Fitting a two-helix minibinder to a UBC core domain

A small helical binder has to make up for the water it displaces, and the site here mixes greasy, aromatic and charged side chains across strands, loops and a stretch of helix. The problem is to give each patch a partner of suitable size and polarity. The target is a eukaryotic UBC core domain-containing protein, and the binder has 66 residues. All structures and outcomes here are model predictions, so experiments might show something different.

Target sequence: MSACAVKRLAAELRGVERDPPPYITPRPLPSDILKWYFVIRGPKDTPYETGIYMGKLVFPEDYPFKPPAIYMCTPNGRFRTNVKLCLSMSDFHPETWNPVWSVSAVLTGLLSFMVGTEDTFGSIGTSEFEKIKMAKVWPIK

Starting binder: SEEDEEAIMAFVMRQYREEEEEIRRRARENGESEEELERELRQAVELMLSFYFIMLEEVEEREQEQ

This is the structural model for those sequences.
């Protein structure tokens, strides 16, 4: 199981290096390719503009047949930090997971959800002004 | 700014400390050599520092635009 996941993620890393997703810089932990960190640059014309946000993906040993867990680590006004996010491409919804989806597709979907206003488990209710304010101020310890 | 540098470093080092715990746990479970453990820890620090510089550059860029 994990040998398949490792092989798939190694191929996906080469793909990300060749064609990085817009706004997003993902990198695996060298000691454990099942764990990836990523940074999102807040897109222009969103409340997150100028913000910089870090999160992580934790892949199951049977990836790509099961989806990853998705976490945001930085305060961002959109998602609660350090809890699993309930998204259609996350491990909360194995029934909607498509094994063809790449790490790039997962992260692009995360960003798409982030800039929208839809609620899910793990989202938080903050105003657009609060989100804009948080984007300008690096997280206070 | 100096405050931003300190805050970003503290944040990424917090992520590193969590990874260090896991790396050491797995090294014990797998009977890894001390040399391999040291390599894995160095690689984790290097990853977190790479993110530190990415995040710092973006923050400094936005300060210039203000």
């Amino acid at each position: 199981m994990s040998a398949c996941a490792v092989k798939r993620l190694a191929a996906e890393l080469r793909g990300v290096e060749r064609d990085p997703p817009p706004y997003i810089t993902p990198r695996p932990l060298p000691s454990d390719i099942l764990k990836w960190y990523f940074v999102i640059r807040g897109p222009k014309d969103t409340p997150y503009e100028t913000g910089i946000y870090m999160g992580k993906l934790v892949f199951p040993e049977d990836y790509p047949f099961k989806p990853p867990a998705i976490y945001m680590c930085t305060p961002n006004g959109r998602f609660r930090t350090n809890v699993k996010l309930c998204l259609s491409m996350s491990d909360f919804h194995p029934e909607t997971w498509n094994p063809v989806w790449s790490v790039s597709a997962v992260l692009t979907g995360l960003l798409s959800f982030m800039v929208g206003t839809e609620d899910t488990f793990g989202s938080i209710g903050t105003s657009e002004f609060e989100k804009i304010k948080m984007a300008k101020v690096w997280p206070i310890k | 700014s100096e405050e931003d540098e300190e805050a970003i470093m503290a944040f990424v080092m917090r992520q590193y400390r969590e990874e260090e715990e896991e790396i050491r746990r797995r090294a014990r479970e797998n009977g890894e050599s001390e040399e391999e453990l040291e390599r894995e820890l160095r690689q984790a620090v290097e990853l977190m520092l790479s993110f530190y510089f990415i995040m710092l550059e973006e923050v400094e860029e936005r300060e210039q635009e203000q």

Each trial is compared with the parent sequence, meaning the best design so far. Edits are always in the binder, and the residues they touch belong to the target.

The first trial is I8L/Q15I, both in the first helix. Ile8 rests against the target's Trp138, while Gln15 only grazes Tyr37, Met54 and Cys73. Scoring the pair suggests better binding, and it becomes the parent sequence. Leu8 stays on Trp138, and Ile15 settles against Tyr37 and Met54. Replacing an amide with a hydrocarbon plausibly suits that greasy patch, though neither edit can be credited alone.

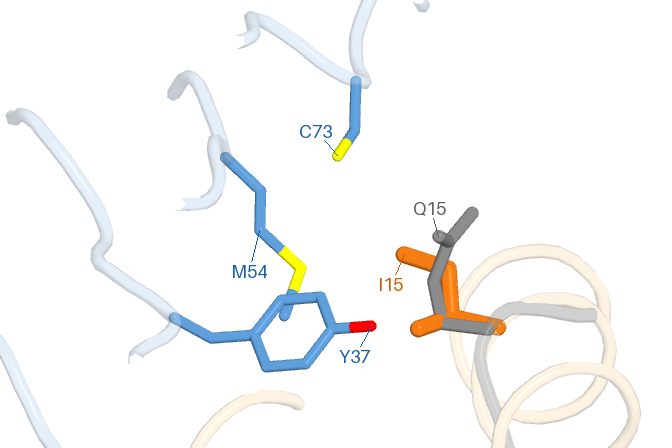
Q15I beside Tyr37, Met54 and Cys73, with the old side chain in gray, the new one in orange and target residues in blue. In every panel, a dashed line is a polar contact in that particular model; a bond that most other predictions lack is treated as absent in the text.

Next is F11M/V59M. Phe11 lies against Met54, Cys73, Thr74 and Trp138, and Val59 brushes Ile52 and Pro139. In silico, affinity declines sharply relative to the parent sequence. Met59 reaches Pro139, but Met11 keeps only Thr74 and Trp138. A flexible chain probably fills this hollow less well than a ring, although Met59 may share the blame.

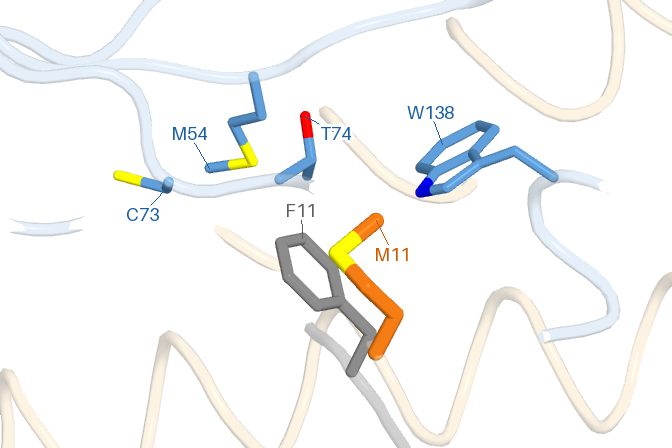
F11M among the target's Met54, Cys73, Thr74 and Trp138.

I23L changes a first-helix residue that sits against Ser31 in a target loop. With this edit, predicted affinity falls. Leu23 hardly reaches Ser31, the binder's Glu19 leaves Leu29, and its Arg26 loses a hydrogen bond to the Ser31 backbone. Moving the branch point seems to loosen the fit along this loop.

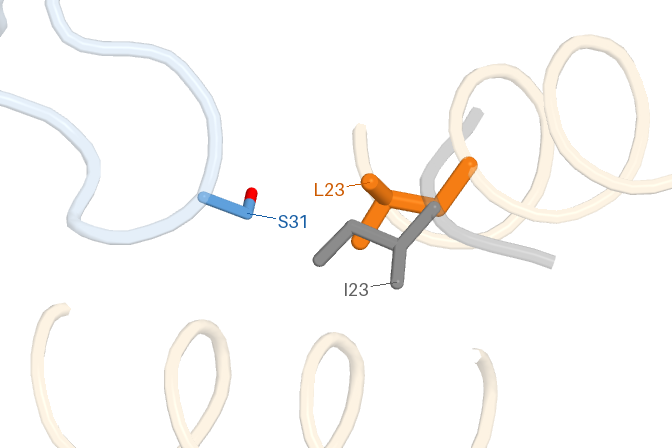
I23L next to the target's Ser31.

E22Y puts a ring where Glu22 has no lasting partner. After E22Y, modelled affinity is much lower. Tyr22 meets Leu29 and hydrogen-bonds to Asp32, but the binder's Ile15 slips off Met54 and its Glu19 loses close contact with Leu29 and Lys35. The ring may win its contacts by displacing more useful ones.

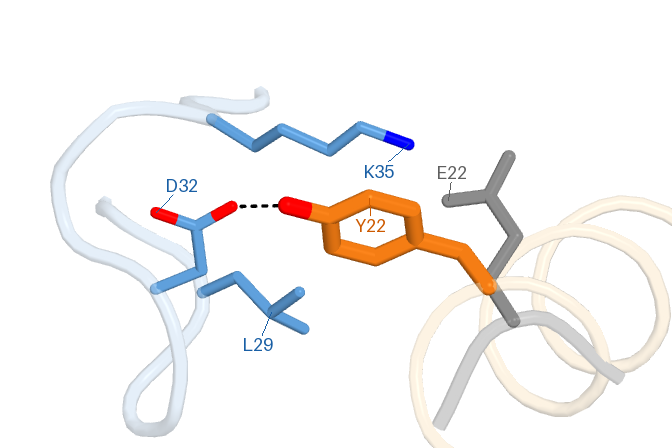
E22Y near the target's Leu29, Asp32 and Lys35.

L8M alters the leucine lying on Trp138. Scoring it suggests poorer binding. Met8 still touches Trp138, and the binder's Ala7 gains contact there, but its Met55 loses Met54 and its Arg26 loses the Ser31 backbone bond. The longer, more mobile chain may seat the helices slightly differently.

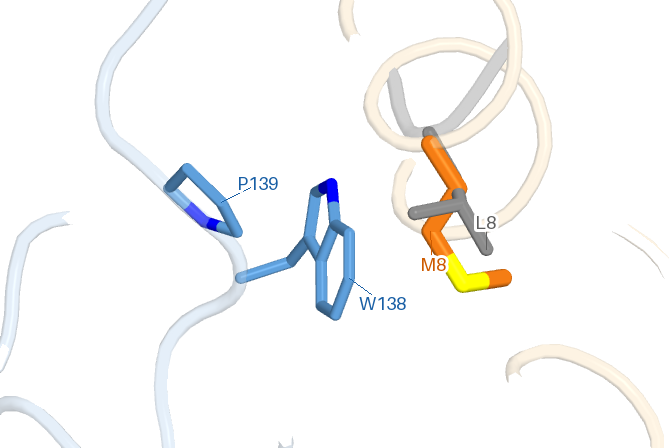
L8M beside the target's Trp138 and Pro139.

In A7Y/E40D, Ala7 starts against Pro139 and Glu40, in the second helix, against Ser31. Computed affinity drops far below that of the parent sequence. Asp40 keeps Ser31, whereas Tyr7 finds no stable partner. The ring may be too large for the alanine's place, but the two effects cannot be separated.

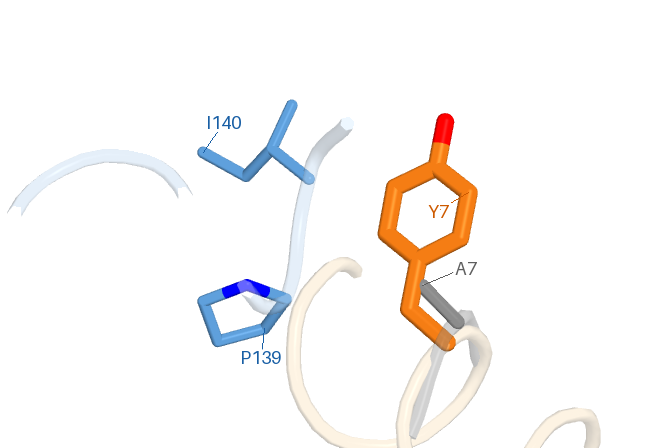
A7Y near the target's Pro139 and Ile140.

E19N/E65K pairs a well-connected position with one that has no regular target contact. Glu19 touches Leu29, forms a salt bridge with Lys35 and hydrogen-bonds to Tyr37. With these edits, predicted affinity falls. The binder adopts a different pose, with Asn19 against Ile52 and Lys65 still unengaged. Losing the carboxylate likely removes an anchor that sets the orientation.

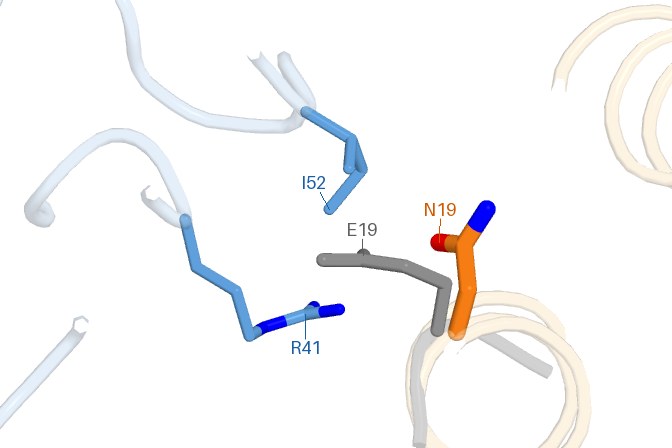
E19N with the target's Arg41 and Ile52, the old binder superimposed on the new pose.

L8F offers Trp138 an aromatic neighbor in place of leucine. After this edit, expected affinity is much lower. Phe8 touches Trp138, while the binder's Met55 loses Val39. The contacts explain little of so large a drop, though with the methionine result it suggests a preference for a compact, branched chain.

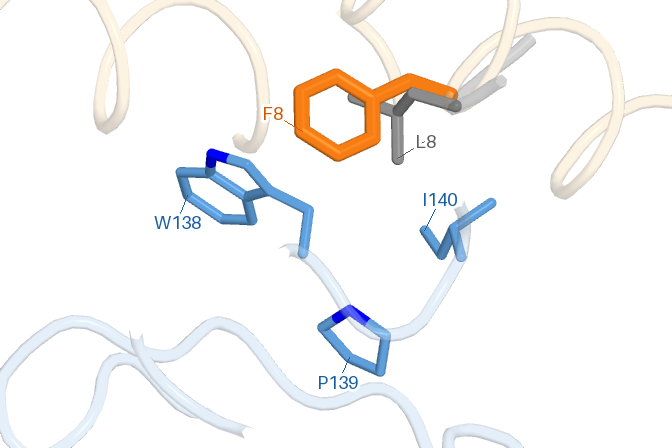
L8F beside the target's Trp138, Pro139 and Ile140.

E40N/E58D shortens two second-helix residues: Glu40, on Ser31, and Glu58, against Arg41 and Ile52. Scoring them suggests poorer binding. Both keep their neighbors, and Asp58 even forms a salt bridge with Arg41, but contacts with Leu29, the Ser31 backbone and Met54 are lost elsewhere. An exposed ion pair may offer too little to compensate.

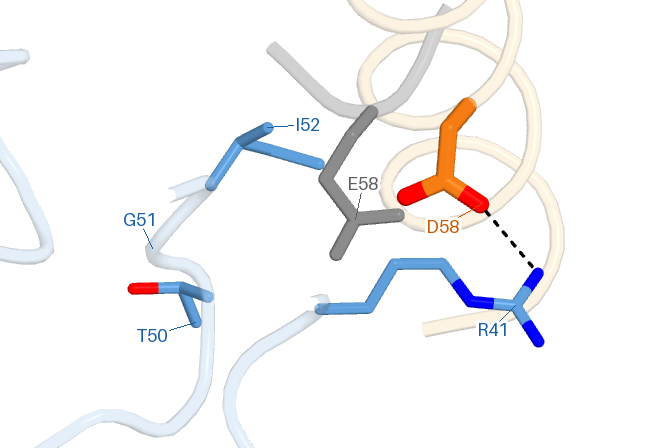
E58D near the target's Arg41, Thr50, Gly51 and Ile52.

E19Y replaces the glutamate that engages Leu29, Lys35 and Tyr37, this time as a lone edit. In silico, affinity declines steeply. The pose changes again, leaving Tyr19 against Ile52 and hydrogen-bonded to the Thr50 backbone. This strengthens the inference that Glu19 helps hold the binder in register.

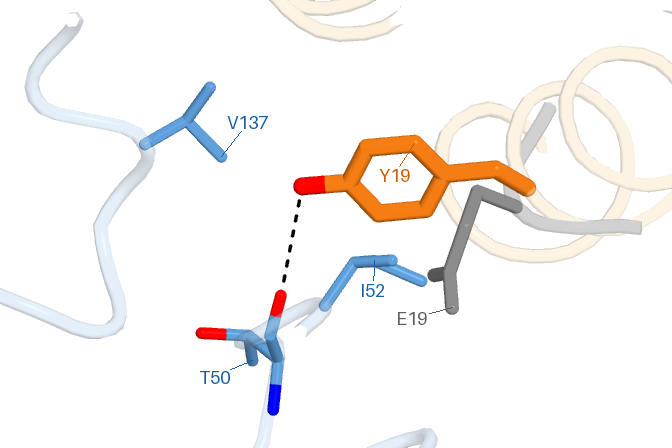
E19Y with the target's Thr50, Ile52 and Val137, the old binder overlaid on the new pose.

E58L removes the charge from the residue lying against Arg41 and Ile52. With E58L, predicted affinity rises, and this variant becomes the parent sequence. Leu58 keeps both neighbors, and the binder's Val59 now closes on Ile52. Leucine probably covers the isoleucine and the arginine's aliphatic stem without the cost of stripping water from a carboxylate.

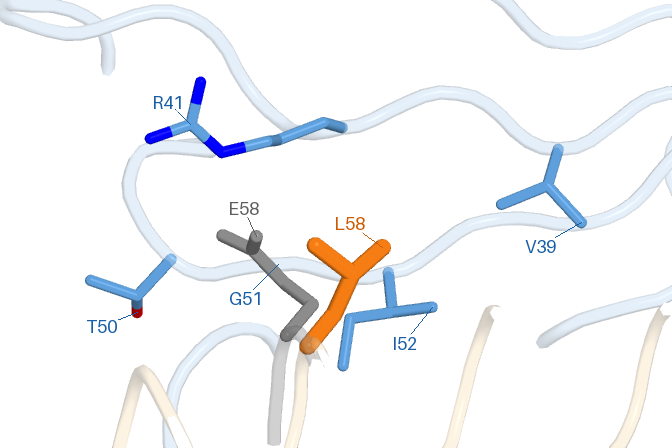
E58L among the target's Val39, Arg41, Thr50, Gly51 and Ile52.

I23E/I54K charges two positions in light contact with the target, Ile23 near Ser31 and Ile54 near Thr25 and Arg27. After these edits, modelled affinity is far lower. Glu23 hydrogen-bonds to Ser31, Lys54 meets Thr25, and salt bridges appear elsewhere, but contacts with Ile140, Met54 and the Ala135 backbone go. Lysine may be unwelcome near Arg27, or the isoleucines may help brace the binder's helices.

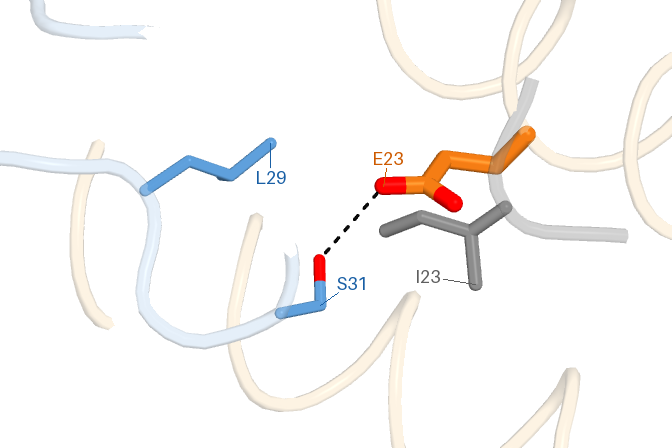
I23E beside the target's Leu29 and Ser31.

A7G/S50E trims the alanine on Pro139 and changes Ser50, which has no persistent partner. Scoring the pair suggests essentially unchanged binding, so the parent sequence stays. Gly7 only skims Pro139, while Glu50 forms a salt bridge with Arg27. The effects could both be small, or they could cancel.

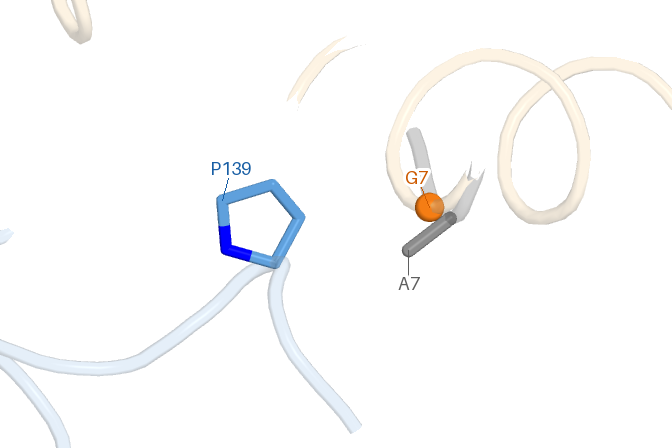
A7G next to the target's Pro139.

In D4E/I54T, Asp4 starts against Ile140, and Ile54 at the fringe of Thr25 and Arg27. Computed affinity is on par with the parent sequence, which is retained. Glu4 keeps Ile140, and Thr54 makes no regular contact. Both positions appear to tolerate these modest changes.

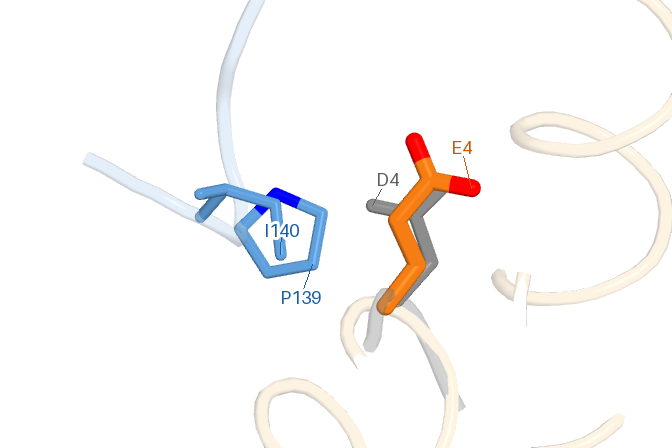
D4E near the target's Pro139 and Ile140.

E19I/L58I changes the glutamate bonded to Lys35 and Tyr37, and the leucine on Arg41 and Ile52. With both, predicted affinity falls. Ile58 keeps its neighbors and Ile19 lies against Leu29 and Tyr37, but the polar bonds at position 19 vanish, and the binder's Ile15 and Met55 leave Met54. Its Glu22 picks up Lys35, apparently without making up the difference. The outcome fits the other edits at 19, though Ile58 may contribute.

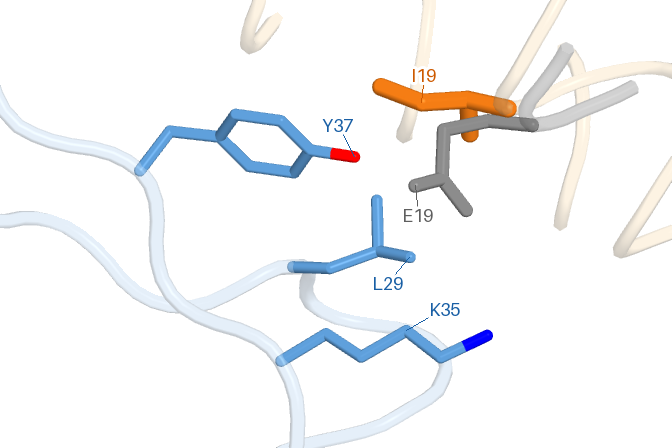
E19I beside the target's Leu29, Lys35 and Tyr37.

S50E now alters the unengaged serine by itself. After this edit, expected affinity is about the same, and it is not carried forward. Glu50 again pairs with Arg27, so this bridge seems only to repay its cost in lost hydration. By comparison, A7G probably mattered little too.

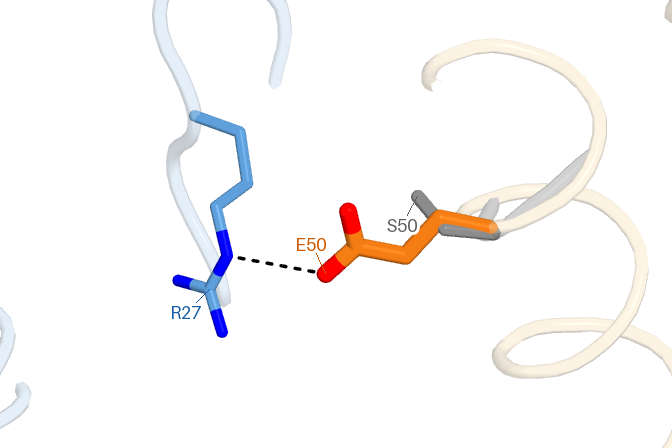
S50E next to the target's Arg27.

E36T changes a second-helix glutamate with no consistent target contact. Scoring it suggests unchanged binding, and the parent sequence stands. Thr36 is equally unengaged, as one would expect away from the interface.

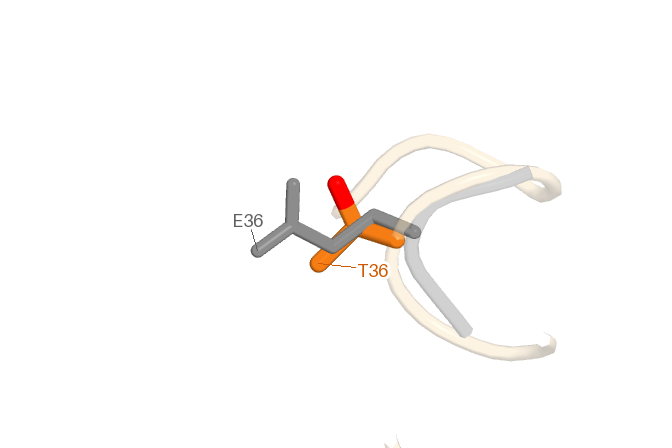
E36T, with no target residue close enough to draw.

The best design overall carries I8L/Q15I/E58L. It is predicted to bind far better than the starting binder, and its interface is modelled with confidence.

Final binder: SEEDEEALMAFVMRIYREEEEEIRRRARENGESEEELERELRQAVELMLSFYFIMLELVEEREQEQ

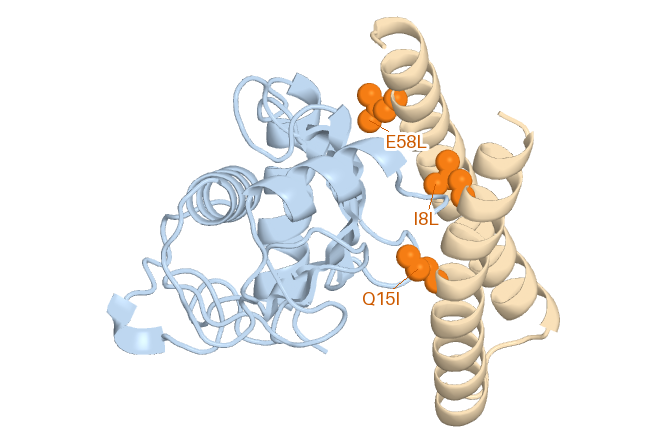
The final complex, with the target in pale blue, the binder in pale orange and side chains that differ from the start as orange spheres.

For this target, the predictions favor a continuous, closely fitted hydrophobic face. On the binder's first helix, that means leucine at 8 on the target's Trp138, phenylalanine at 11 against Met54, Cys73, Thr74 and Trp138, and isoleucine at 15 on Tyr37 and Met54. On the second, Leu47, Met48, Phe51 and Met55 cover the target's strands and neighboring loop, although none was varied. Leucine is favored over an acid at 58, beside the target's Arg41 and Ile52.

The polar residue the predictions most clearly favor keeping is the binder's Glu19, bonded to the target's Lys35 and Tyr37, since every variant lacking it fares worse. They also favor retaining isoleucine at 23 and a small residue at 7. They argue against methionine or phenylalanine at 8, tyrosine at 22, and counting on extra salt bridges at the rim, which form readily here without any predicted gain in affinity.